A proline near the start of a helix, with several leucines close by and charged residues around them, marks this site on the Na+-translocating membrane potential-generating system MpsC domain-containing protein from Cyanophyceae. The binder is a 76-residue miniprotein. Every structure and effect described here comes from computational prediction, not measurement.

Target: MDSSFPTRGQLERTLSQRIQALYRAQLEHRPSQVFCQMFDEKIAIILEDVVTQPEQLLVESGKEELGEKVREELDQALQPQLKDLIEEIVGVEVLDILSNTKIETGRTATVAILASPPSVRNS

Starting binder: GLLFRIRIIVVDFAFAGGAPGMTQADIERHFQEAMRKLDRIRAAGNPRQRRRVERFKQLVRDEHEKLMREAAARAQ

Modelled complex:
Amino acid sequence: MDSSFPTRGQLERTLSQRIQALYRAQLEHRPSQVFCQMFDEKIAIILEDVVTQPEQLLVESGKEELGEKVREELDQALQPQLKDLIEEIVGVEVLDILSNTKIETGRTATVAILASPPSVRNS
Amino acid sequence: GLLFRIRIIVVDFAFAGGAPGMTQADIERHFQEAMRKLDRIRAAGNPRQRRRVERFKQLVRDEHEKLMREAAARAQ
């Protein structure tokens, strides 16, 4: 009856899977990989291949500034749902999300700051 | 999802309005159609989604001004 808490690794895998599904559901484009690593009250999240074909078209058409602004608005629009999803999975309030996307590499880096370290099973 | 549709509308406007040979009248027609599509999405959304649509509408307005300036320059 002891193991109601997940391991840290189980939480990280659940986060990766659920975040990938969130992006797919909202943008109809799935990042190829989502890597999550938890440490203390922080979660590092790296998404690969996040730039969609319409955004790439803007850049290739010489509309790089518009492409960057569209990406920024998409990222900001997703942050409340990302916050809610993280809180649901780890059981702790998210105090802050810091995020940036480089269109040229197709990578998003996100750090979530938690109110406290999540409860995890050590073994 | 909703963000997917909004993104497509914005990109379609920017691409169509930037096509070779577009007149100011052509650009205006594409702009009004994009705004109508965004307004339909806005009308169906909750308050959070309506605020999101308004931000994307601003991106469309900014691109519209740019395309109109470029078209006016070609007509000189």

The binder's first helix runs across the target's Leu27, Pro54, Leu57 and Leu58, while its third lies along target residues from Leu66 to Ala77. Each design is made from and compared with the reference, the best design so far, which is initially the starting binder. Substitutions always refer to the binder.

What does V11F+E63T do to affinity for the target?

Result: It reduces predicted affinity, so the reference stays. Phe11 keeps valine's contacts with the target's Pro54 and Leu58 and adds Glu55 and Val70, but the binder's Leu3, Arg7 and Ala14 lose contacts. Thr63 gives up glutamate's salt bridge to the target's Lys63. Crowding, the lost charge or both could be responsible.

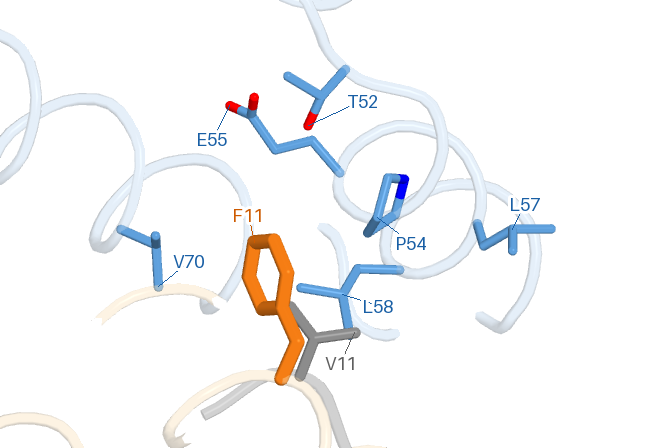
V11F, with the old side chain gray, the new one orange, and target residues including Pro54, Glu55, Leu58 and Val70 blue. In every panel, a dashed line is a polar contact in that particular model; some don't hold up in repeat predictions, and the text doesn't count them.

Does F15M reduce the binder's affinity for the target?

Result: No, it raises predicted affinity, and this design becomes the reference. On the first helix, Phe15 rests against the target's Leu57, while Met15 reaches Ser61 too, perhaps because a flexible chain follows this surface better than a ring. The binder's Arg7 and Arg48 also gain the target's Leu74 and Pro80, respectively, although binder Gly1 loses a hydrogen bond.

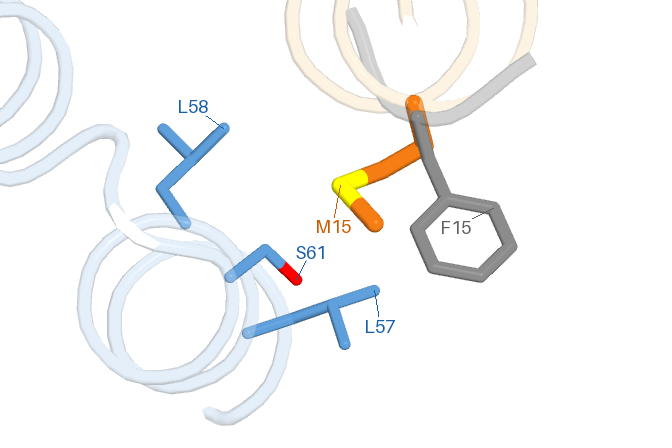
F15M beside the target's Leu57, Leu58 and Ser61.

For binding to the target, is M15I an upgrade or a downgrade?

Result: Neither; it is a predicted sideways move, and Met15 stays. Isoleucine keeps the target's Leu57 and trades Ser61 for Leu58, suggesting that either aliphatic side chain can cover this leucine patch.

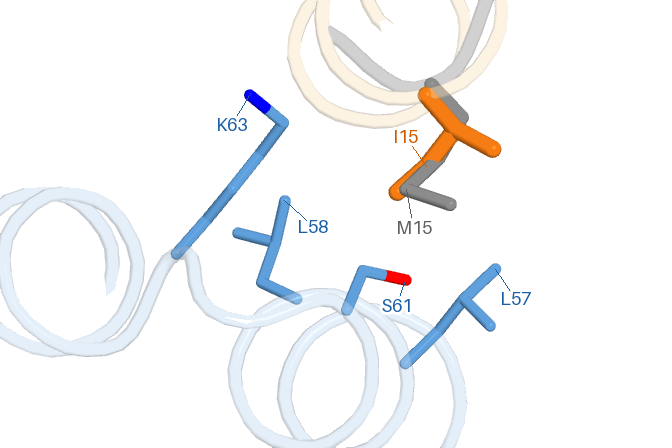
M15I with the target's Leu57, Leu58, Ser61 and Lys63.

V10F+A14Q: keep or toss, binding-wise?

Result: Toss; predicted binding worsens sharply. In the reference's first helix, Val10 grazes the target's Val70 and Ala14 sits against the target's Lys63. The new design cannot be placed reliably on the target, so no contacts explain the loss. Both side chains grow, and either might be too large.

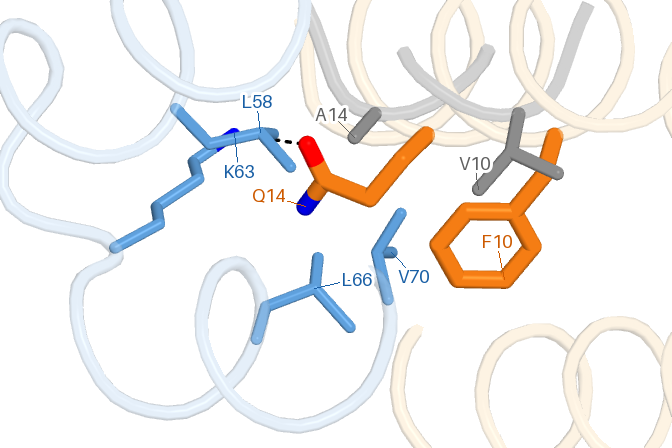
V10F+A14Q near the target's Leu58, Lys63, Leu66 and Val70.

What does L3M+V11Y do to affinity?

Result: It reduces computed affinity, and neither substitution is kept. Leu3 lies among the target's Leu27, Ala77 and Leu78, of which Met3 retains only Ala77. Tyr11 adds the target's Val70, but binder Arg7 leaves target Thr52 and Pro54, and binder Met15 leaves target Leu57. Either substitution could be unsettling the first helix.

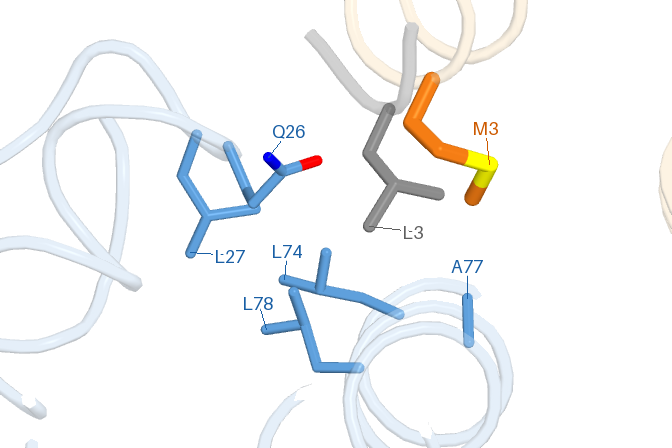
L3M among the target's Leu27, Leu74, Ala77 and Leu78.

Does V11W reduce the binder's affinity?

Result: Yes, predicted affinity falls, and Val11 stays. Tryptophan touches the target's Leu57 as well as Pro54 and Leu58, but the binder's Arg7 loses Pro54 and its Met15 loses Leu57. As with phenylalanine and tyrosine here, the ring seems to gain contacts at its neighbours' expense.

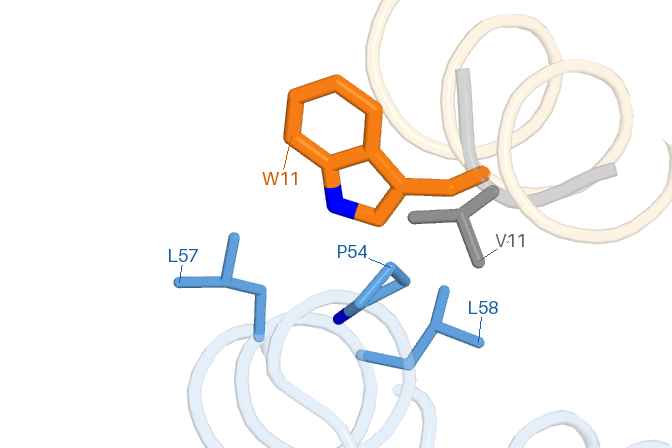
V11W against the target's Pro54, Leu57 and Leu58.

Is L3T+V10I an upgrade or a downgrade for binding?

Result: A large predicted downgrade, so the reference stands. Thr3 hydrogen-bonds to the backbone of the target's Gln26 and touches Leu74, but gives up Leu27, Ala77 and Leu78. Ile10 settles against the target's Leu66 and Val70. A small polar residue in a hydrophobic hollow is a plausible cause, though extra bulk at position 10 may also matter.

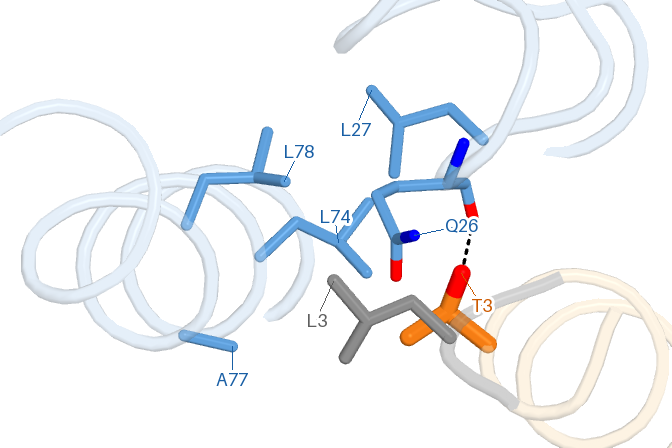
L3T with the target's Gln26, Leu27, Leu74, Ala77 and Leu78.

A14W: keep or toss?

Result: Toss; modelled binding is far worse. Alanine's methyl group sits against the target's Lys63, and there may be no room for tryptophan's double ring. This remains an inference, because the variant yields no dependable bound arrangement to inspect.

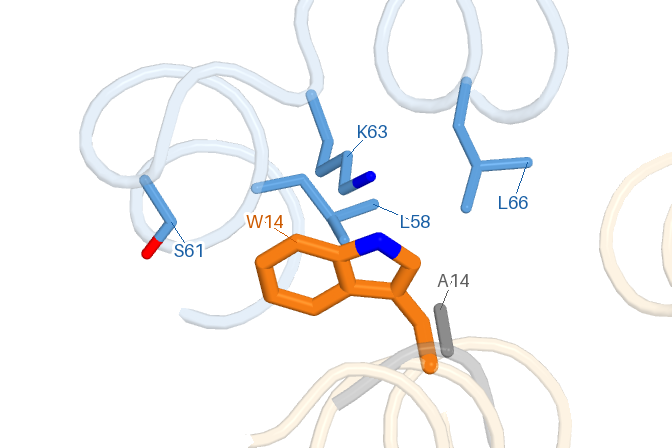
A14W near the target's Leu58, Ser61, Lys63 and Leu66.

How does F56V affect affinity for the target?

Result: It lowers predicted affinity, and Phe56 is retained. From the third helix, the ring spans the target's Glu73 and Leu74, whereas valine reaches only Glu73. The shorter side chain probably leaves hydrophobic surface poorly covered. The binder's Phe4 also loses its backbone hydrogen bond to the target's Gln26.

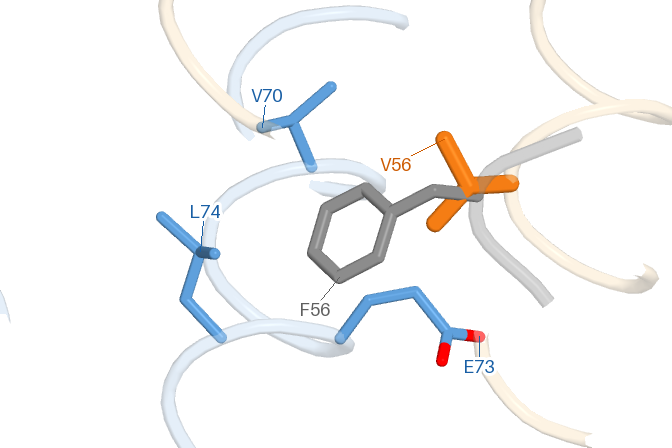
F56V beside the target's Val70, Glu73 and Leu74.

Does F4R+R52T reduce the binder's affinity?

Result: No, it raises computed affinity, and both substitutions join Met15 in the reference. Arg4 forms a salt bridge with the target's Glu28, giving up phenylalanine's contact with Leu27 and backbone bond to Gln26. The binder's new Thr52 loses arginine's hydrogen bond to the backbone of target Gln76 and only brushes Ala77, while binder Phe56 gains target Val70. The charge pairing may help, but neither substitution is tested alone.

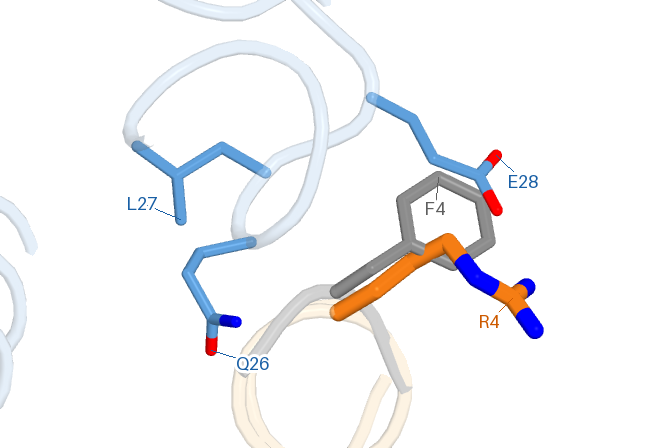
F4R beside the target's Gln26, Leu27 and Glu28.

For binding, is R4Y an upgrade or a downgrade?

Result: Neither; predicted binding is about the same, and Arg4 stays. Tyrosine forfeits the salt bridge but lies against the target's Leu27 and Glu28 and restores the backbone bond to Gln26. Aromatic packing and charge pairing appear to be comparable options here.

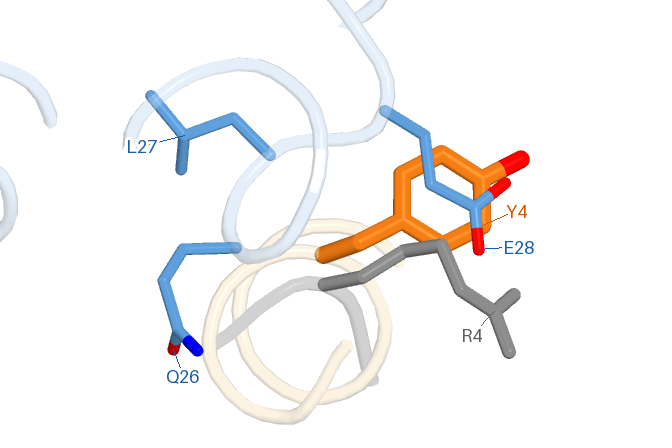
R4Y with the target's Gln26, Leu27 and Glu28.

M15D: keep or toss, as far as binding goes?

Result: Toss; binding is predicted to worsen. Methionine covers the target's Leu57 and Ser61, while aspartate finds no lasting contact. A short, charged side chain probably prefers water to the face of a leucine.

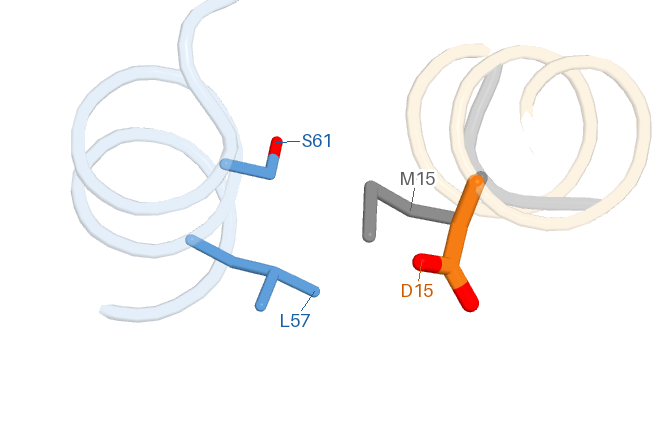
M15D near the target's Leu57 and Ser61.

What does M15D+L59G do to affinity?

Result: It greatly reduces predicted affinity, and the reference is unchanged. Leu59, on the third helix, normally rests on the target's Lys69 and Val70; the variant's placement is too uncertain to give contacts. Since M15D alone costs less, L59G appears to add to the damage, perhaps because glycine both removes a hydrophobic side chain and loosens the helix.

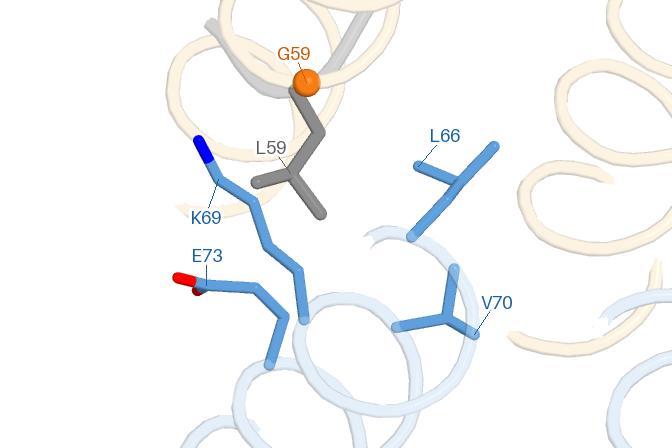
L59G by the target's Leu66, Lys69, Val70 and Glu73.

Does R7L reduce affinity for the target?

Result: No, predicted affinity rises, and Leu7 enters the reference. It loses arginine's hydrogen bond to the backbone of target Leu27, but keeps the target's Thr52, Pro54 and Leu74 and adds Glu55. The binder's Leu3 and Arg4 gain backbone hydrogen bonds to target Gln26. Leucine may fill this largely nonpolar space without the cost of burying a charge.

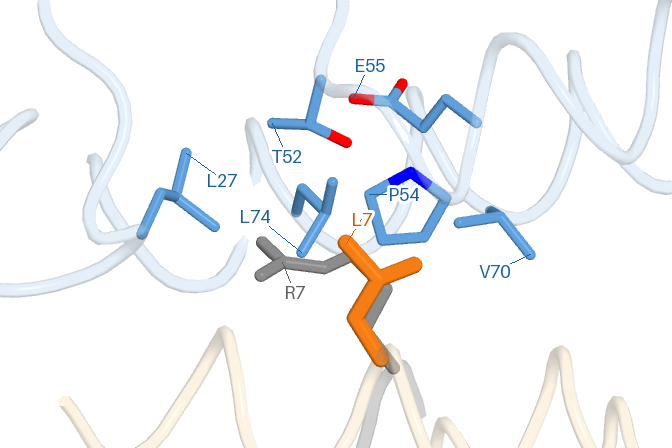
R7L among the target's Leu27, Thr52, Pro54, Glu55 and Leu74.

Is L2F an upgrade or a downgrade for binding?

Result: Neither; the computed outcome is a sideways move, and Leu2 stays. At the start of the first helix, leucine only skims the target's Gln26, and phenylalanine skims Ala25 and Gln26. Neither seems buried enough to matter.

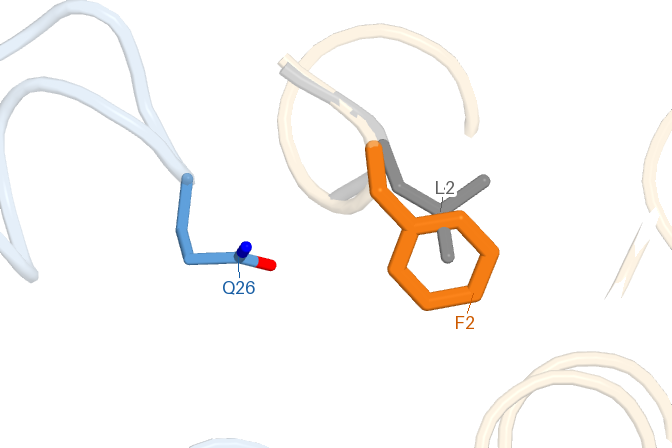
L2F next to the target's Gln26.

L3F+L59V: keep or toss, binding-wise?

Result: Either; expected binding is about the same, so the reference stands. Phe3 keeps the target's Gln26, Ala77 and Leu78 but loses Leu27 and Leu74. Val59 keeps the target's Lys69 but loses Val70 and Glu73. The contacts do not explain why these losses cost so little.

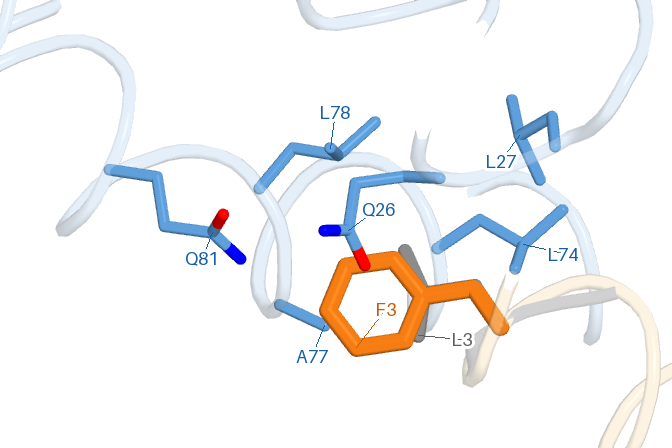
L3F among the target's Gln26, Leu27, Leu74, Ala77 and Leu78.

The best design overall carries F4R+R7L+F15M+R52T. It is predicted to bind far better than the starting binder, with a confidently modelled interface.

Final binder: GLLRRILIIVVDFAMAGGAPGMTQADIERHFQEAMRKLDRIRAAGNPRQRRTVERFKQLVRDEHEKLMREAAARAQ

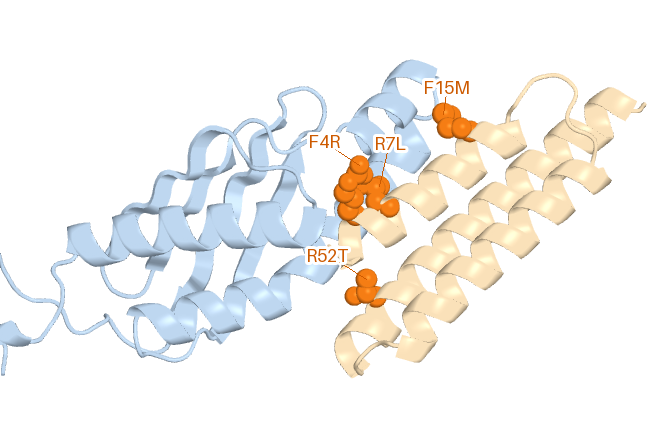
The whole final complex, with the target pale blue, the binder pale orange and the side chains that differ from the start as orange spheres.

The predictions favor a binder that lays medium-sized hydrophobic side chains along its first helix: Leu3 among the target's Leu27, Leu74 and Leu78, Leu7 and Val11 around the target's Pro54, and methionine or isoleucine at position 15 over the target's Leu57. On the third helix, they favor the Phe56 ring against the target's Leu74 and an aliphatic residue at position 59, where valine is tolerated alongside L3F.

Polar contacts surround this core. The binder's Arg48, Arg55 and Glu63 pair with the target's Asp84, Glu73 and Lys63, respectively, though none of these pairs is tested alone. Binder position 4 accepts arginine or tyrosine beside the target's Glu28, and position 2 accepts leucine or phenylalanine.

The predictions argue against bulky rings at binder positions 11 and 14, aspartate at 15 and a short side chain at 56. Threonine at 3, phenylalanine at 10 and glycine at 59 also look best avoided, although that evidence comes from paired substitutions.